Let's begin with a tyrosine, an aromatic ring tipped with a hydroxyl, on a loop of our target, a hydrogenase maturation protease from Pseudomonadota. It shared the binding site with helical valines and leucines and with several acidic side chains.

Here was the target: MSTAGPAPLLVFGWGNLSRGDDALGPLCINHLRAAFAHDTRVEFLDDYQLQVEHALDLVGRERVLFIDASVAAQAPFEALPVAPAQDASYSTHAMSPQALLHVYTQLQGTPPPPCTQLAIRADHFGLGEAPTAQALAHLAHAQAWAAQWIDHA

And here was the starting design, a 65-residue minibinder that faced it with four strands and a loop: MSFEELAEELIEYAERHGFEVREFRRRIRERPVVVAEKEEDGKIEIFLLAERNGEAELYVVELNR

The structures and the effect of every swap came from computer prediction, with nothing measured. Each variant was made from the parent sequence, meaning the best binder design up to that point.

## Variant 1: positions 28 and 64

With Ile28Gly and Asn64Phe, predicted affinity fell. In the binder's loop, glycine gave up the packing against target Glu43 and Leu45. On strand 4, phenylalanine still lay against target Gln86, but the hydrogen bonds to Gln86 and Asp87 disappeared, including the one from binder Glu62. Either swap could have been responsible.

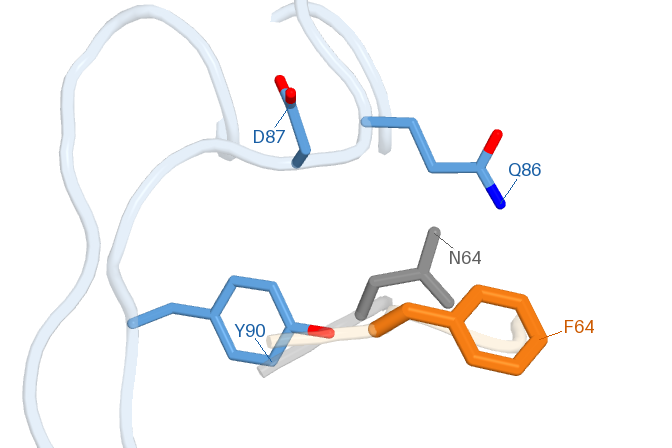
Asn64Phe beside target Gln86, Asp87 and Tyr90, with the old side chain gray, the new one orange and target residues blue. Only one of the repeated predictions is pictured each time, with dashes for its possible hydrogen bonds; the text counts only contacts that most of the models share.

## Variant 2: positions 27 and 61

Arg27Lys and Val61Ile raised predicted affinity, and both entered the parent sequence. The loop lysine kept arginine's hydrogen bond to the backbone of target Asp46 and settled against Leu45. On strand 4, isoleucine held target Val103 and traded Gln106 for Leu107. More hydrophobic packing may have outweighed the loss of backbone bonds to target Gln86, though neither swap was tested alone.

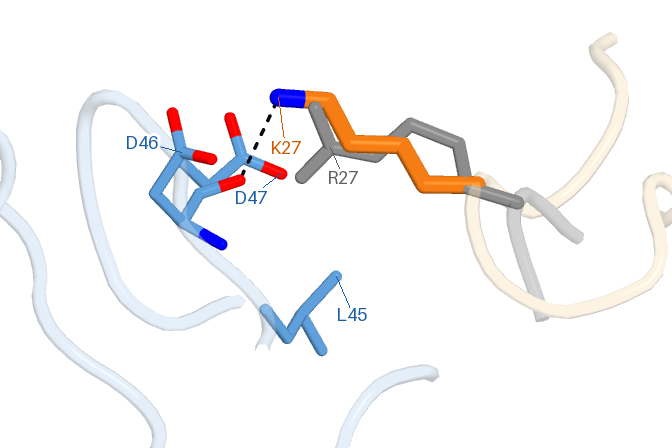
Arg27Lys with target Leu45, Asp46 and Asp47.

## Variant 3: positions 28 and 64

Ile28Ser with Asn64Asp left predicted affinity about level, so the parent sequence stayed. Isoleucine had rested on target Leu45 and Asp57; serine only grazed Leu45, and binder Lys27 slipped off that leucine. Meanwhile the new aspartate hydrogen-bonded to target Gln86. Perhaps the gain and the losses cancelled.

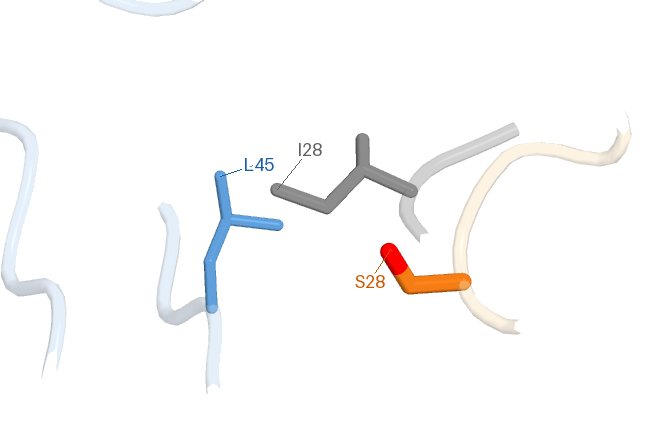
Ile28Ser near target Leu45, with the old binder laid onto the new pose.

## Variant 4: positions 27 and 37

The variant carrying Lys27Arg and Glu37Lys was expected to be a weaker binder. Arginine formed a salt bridge with target Asp46, and the new lysine on strand 2 bonded to the backbone of target Tyr90. But binder positions 27, 26 and 61 lost their packing on target Leu45, Leu56 and Val103, respectively. The polar gains apparently could not make up for that.

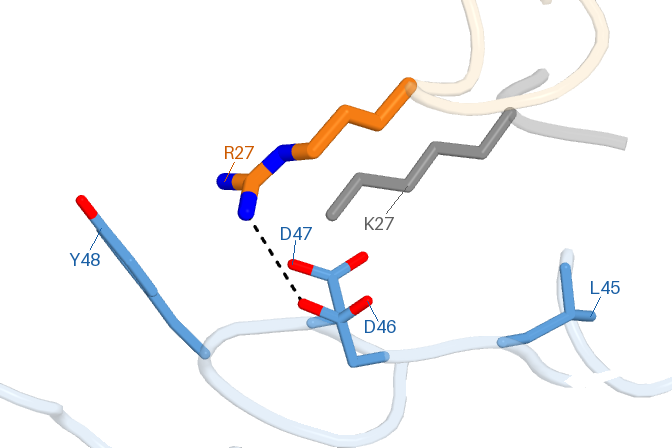
Lys27Arg alongside target Leu45, Asp46, Asp47 and Tyr48.

## Variant 5: position 22

Arg22His, on its own, lowered predicted affinity. From strand 1, arginine had made a salt bridge with target Glu53 and a hydrogen bond to Gln51. Histidine, shorter and mostly uncharged, found no lasting partner, and binder Lys27 also came away from target Leu45. This position seemed to need reach and positive charge.

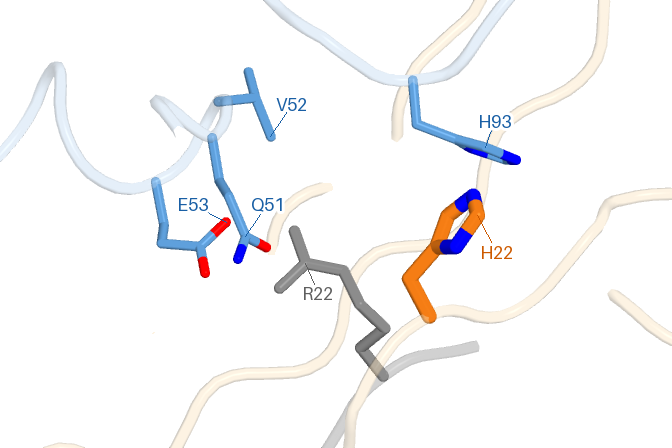
Arg22His with target Gln51, Val52, Glu53 and His93.

## Variant 6: positions 48 and 52

Leu48Glu and Arg52Val, both on strand 3, brought predicted affinity down. Leucine had covered target Glu53 and Leu56. Glutamate kept only Glu53, probably an uncomfortable pairing of acids. Valine lost arginine's faint contact with target Val59 and Gln108, so it may have shared in the cost.

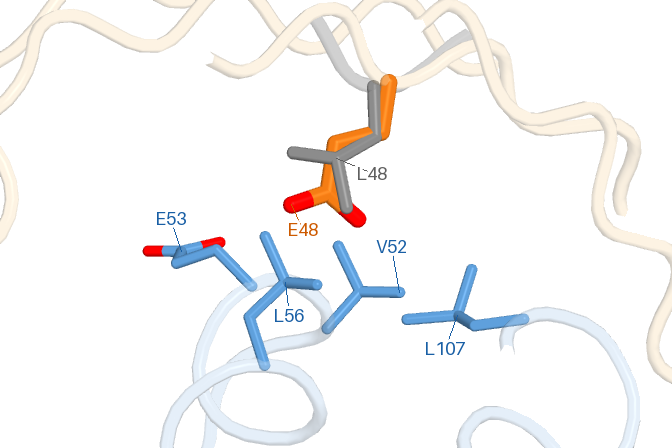
Leu48Glu among target Val52, Glu53, Leu56 and Leu107.

## Variant 7: positions 37 and 57

With Glu37Gln and Glu57Val, predicted affinity rose, giving a new parent sequence. Binder Glu37 had only brushed target Thr92, whereas glutamine hydrogen-bonded to target Tyr90. Binder Arg26 also gained a bond to the backbone of target Leu56. Binder position 57 had no stable contact before or after, but shedding negative charge may have suited this acidic site.

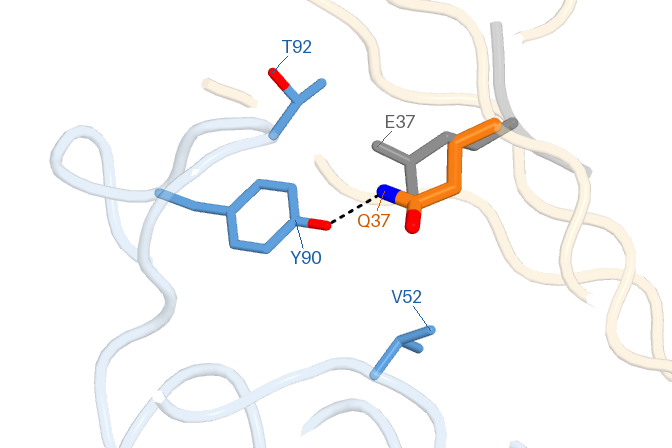
Glu37Gln near target Val52, Tyr90 and Thr92.

## Variant 8: positions 28 and 61

Ile28Met and Ile61Phe sent predicted affinity sharply down. Both kept their old partners, with methionine adding target Asp57 and phenylalanine adding target Val52. However, binder Arg26 lost its bond to target Leu56, and binder Lys27 left target Leu45. The new side chains may have disturbed the fit, though the contacts hardly explained so large a fall.

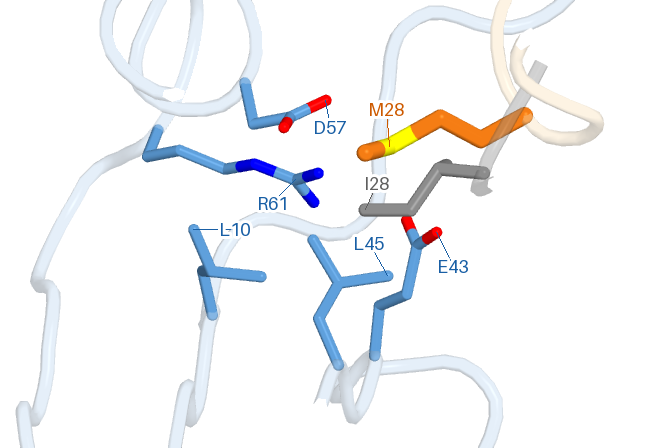
Ile28Met with target Glu43, Leu45 and Asp57.

## Variant 9: position 28

Ile28Ser alone was expected to give a weaker binder. Serine hydrogen-bonded to target Glu43 and still met Leu45, while binder Tyr59 gained target Leu56. Against that, binder Lys27, Gln37 and Asn64 lost contacts with target Leu45, Tyr90 and Gln86, respectively. In this parent sequence, a local bond seemed to come at a price across the interface.

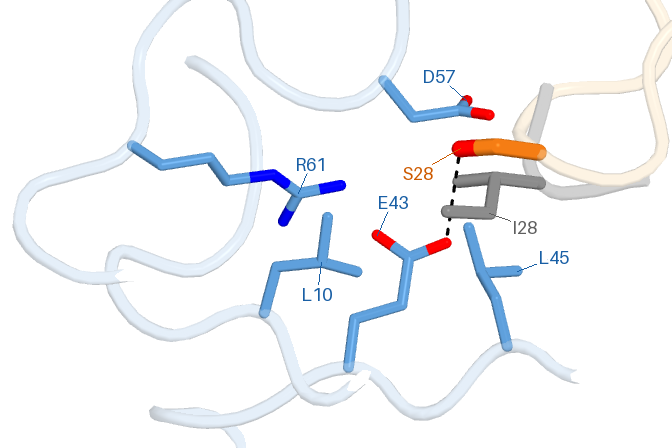
Ile28Ser beside target Glu43, Leu45 and Asp57.

## Variant 10: position 29

Arg29Met caused a steep fall in predicted affinity. This loop arginine had leaned on target Pro6 and formed a salt bridge with Glu43, despite lying near the target's positive Arg61. Methionine held no steady contact, and binder Arg26 lost its bond to target Leu56. Arginine's attractions probably mattered much more than the repulsion.

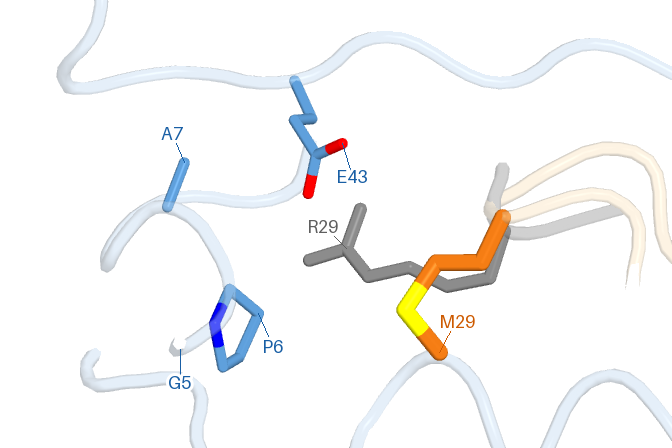
Arg29Met near target Gly5, Pro6, Ala7 and Glu43.

## Variant 11: position 24

Phe24Ala was expected to make a stronger binder, and it was carried forward. The ring on strand 1 had lain against target Glu53, which alanine scarcely reached. Binder Val33 now met Glu53 and binder Tyr59 met target Leu56, although hydrogen bonds to target Leu56 and Tyr90 were lost. Removing the ring may have let the sheet settle more comfortably.

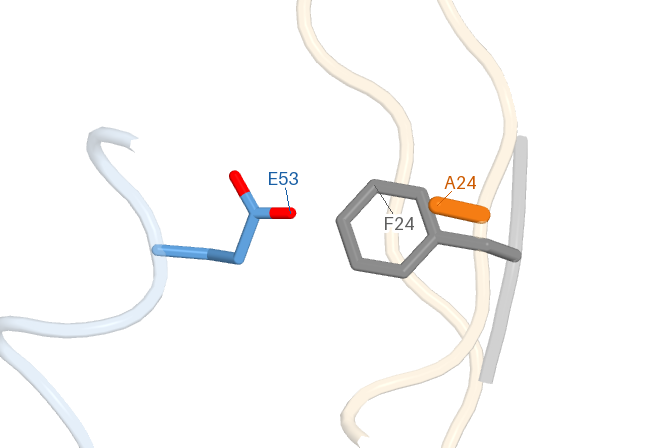
Phe24Ala opposite target Glu53.

## Variant 12: positions 26 and 65

Arg26Lys and Arg65Thr made little difference to predicted affinity and were not kept. Lysine preserved the salt bridge to target Asp57 without packing on Leu56. At the binder's tail, threonine lost arginine's hold on target Tyr90, while binder Gln37 regained its hydrogen bond to that tyrosine, possibly in compensation.

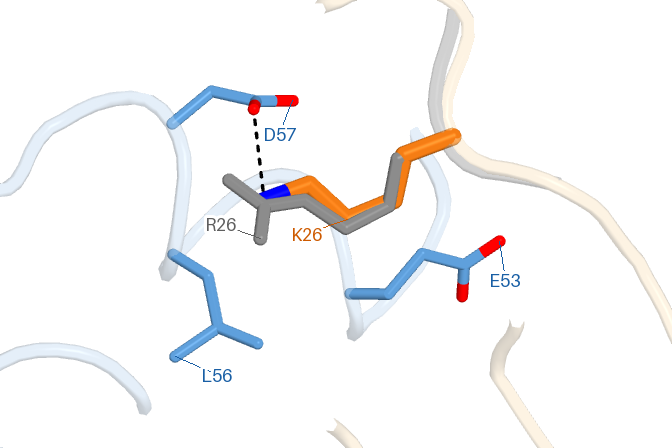
Arg26Lys with target Glu53, Leu56 and Asp57.

## Variant 13: positions 22 and 24

With Arg22Tyr and Ala24Tyr, the model pointed to a far weaker binder. Tyrosine at 22 abandoned target Gln51 and Glu53 and merely skimmed Thr92, while tyrosine at 24 put a ring back against Glu53. The earlier single swaps at these positions suggested that both changes could have hurt.

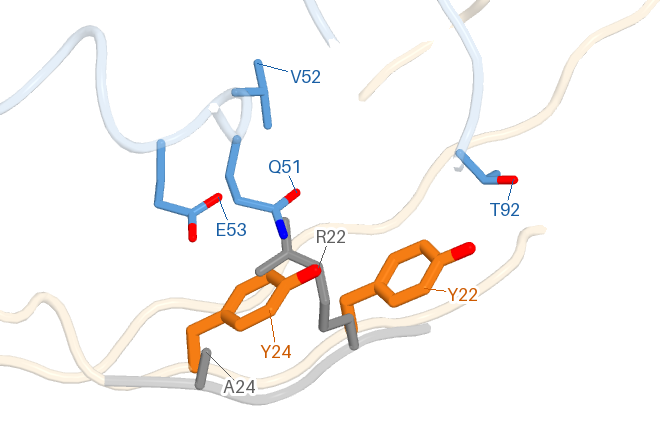
Arg22Tyr and Ala24Tyr with target Gln51, Val52, Glu53 and Thr92.

## Variant 14: positions 28 and 65

Ile28Ser together with Arg65Ala lifted predicted affinity, and both joined the parent sequence. Serine hydrogen-bonded to target Glu43 and, through its backbone, to Asp57. Alanine released target Tyr90, which binder Gln37 now bonded to and packed against. Binder Arg26 also recovered its bond to target Leu56.

Recall that serine alone had lowered predicted affinity. The difference might have come from the smaller tail residue, from Ala24 already being present, or from the combination.

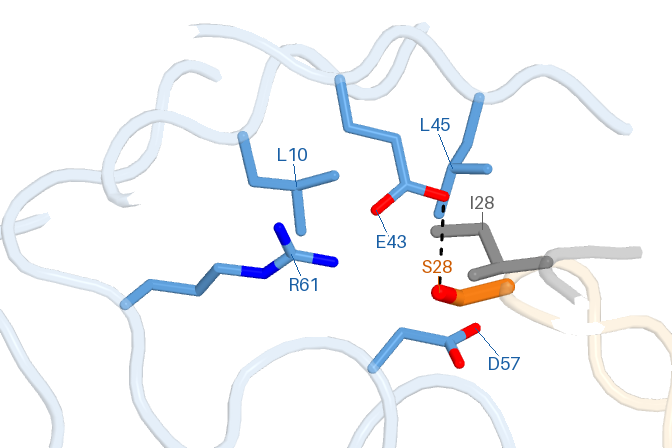
Ile28Ser among target Leu10, Glu43, Leu45, Asp57 and Arg61.

## Variant 15: positions 2 and 19

After Ser2Thr and Phe19Trp, predicted affinity was essentially unchanged, and the parent sequence stood. Neither loop position engaged the target consistently before or after, which probably explained why even tryptophan was tolerated.

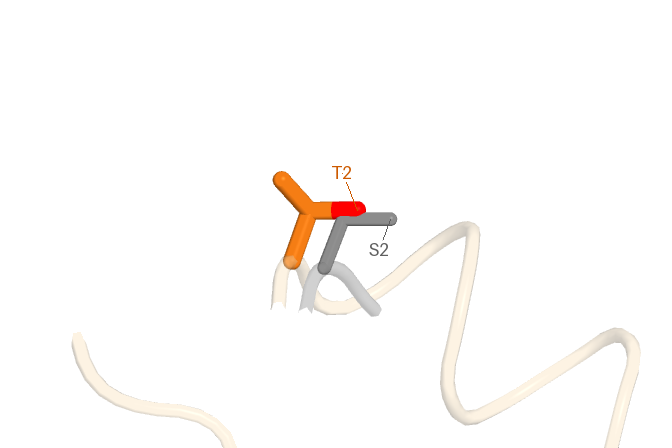
Ser2Thr, with no target residue near enough to draw.

## Variant 16: positions 27 and 52

Lys27Tyr and Arg52Tyr reduced predicted affinity. Lysine had fitted along target Phe12, Leu45 and Asp47 while bonding to the Asp46 backbone; the stiffer tyrosine only glanced off Leu45. Its binder neighbours, Arg26 and Ser28, lost bonds to target Leu56 and Asp57. The other tyrosine gave up a hydrogen bond to target Gln108, so both swaps were suspects.

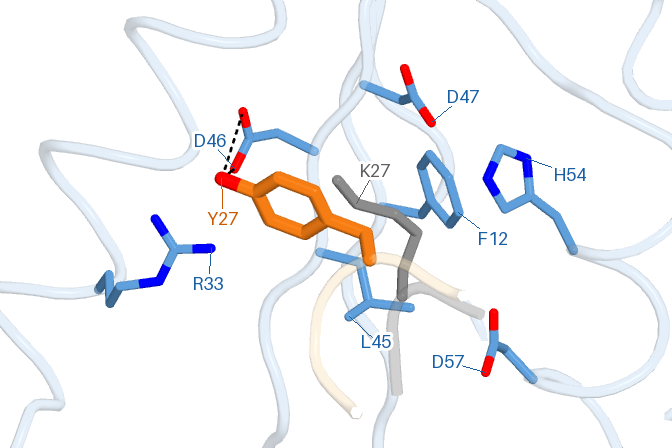
Lys27Tyr near target Phe12, Leu45, Asp46 and Asp47.

## Variant 17: positions 27 and 63

Lys27Phe with Leu63Tyr was expected to be a much weaker binder. On strand 4, tyrosine lost target Val103 but reached Gln86, Ala99 and His102 and hydrogen-bonded to Asp87. Phenylalanine left lysine's partners for target Glu43 and Asp57, and binder Ser28 lost its hold on both. Disruption of the loop was a plausible cause, although the tyrosine could also have contributed.

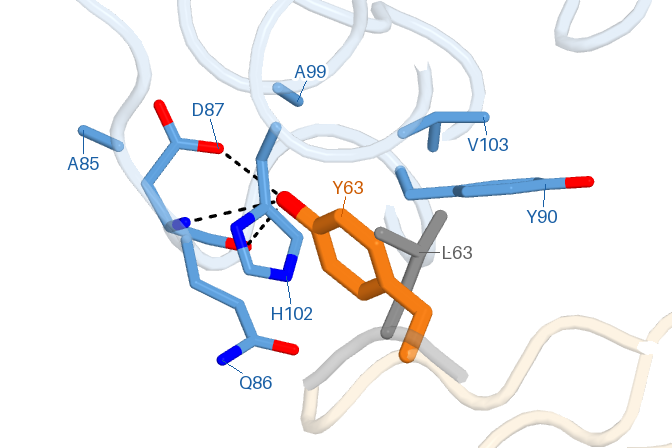
Leu63Tyr with target Gln86, Asp87, Tyr90, Ala99, His102 and Val103.

## Variant 18: position 46

With Ile46Val alone, predicted affinity dropped. From strand 3, isoleucine had spanned target Val52 and Tyr90. Valine, just one carbon smaller, lost the tyrosine and hardly reached Val52. That carbon apparently filled useful hydrophobic space.

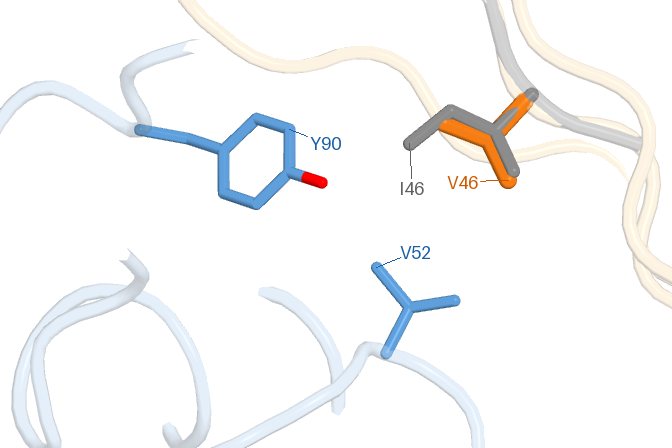
Ile46Val beside target Val52 and Tyr90.

## Variant 19: positions 61 and 62

Ile61Leu and Glu62Gln held predicted affinity roughly steady and were not adopted. Leucine kept target Leu107 and exchanged Val103 for Gln106. Glutamine retained the bond to target Gln106, understandably, since it came from the binder's backbone. Binder Asn64 lost its bond to target Gln86 without an evident net cost.

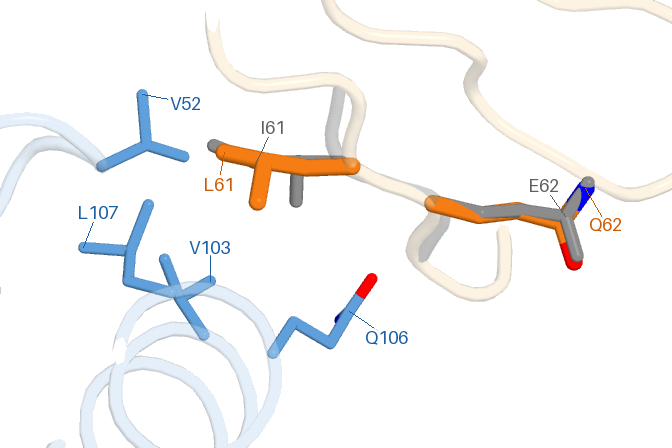
Ile61Leu and Glu62Gln with target Val52, Val103, Gln106 and Leu107.

## What the predictions favored

The best design was variant 14, carrying Phe24Ala, Arg27Lys, Ile28Ser, Glu37Gln, Glu57Val, Val61Ile and Arg65Ala. Its interface was modelled with confidence, and it was expected to be a far stronger binder than the starting design.

Its sequence was: MSFEELAEELIEYAERHGFEVREARRKSRERPVVVAQKEEDGKIEIFLLAERNGEAVLYVIELNA

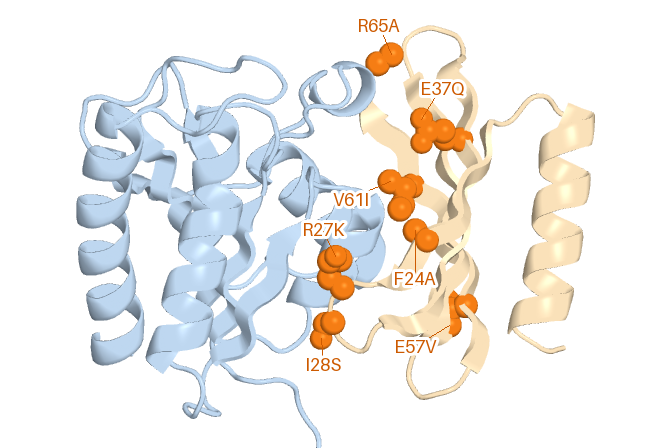
The whole final complex, with the target pale blue, the binder pale orange and side chains that differ from the start as orange spheres.

So what did this target want? Opposite its acids, the predictions favored long, positive side chains: binder Arg22 for target Glu53, Arg29 for Glu43, and arginine, or perhaps lysine, at 26 for Asp57. Lysine at binder position 27 looked best along target Leu45 and Asp46, though it was only ever changed alongside another swap. The choice between isoleucine and serine at 28 depended on the rest of the sequence.

For the hydrophobic surface, they favored aliphatic binder residues: Ile46 against target Val52 and Tyr90, Leu48 against Leu56, isoleucine or leucine at 61 against Leu107, and Leu63 against Val103. They also favored a small residue at binder position 24, and designs with a neutral glutamine at 37 able to hydrogen-bond to target Tyr90.

They counted against shortening binder Ile46 or removing the charge at 22 or 29. On the less certain evidence of paired swaps, they also discouraged an acid at 48 and aromatic rings at 27, 61 or 63, even where a ring touched more of the target.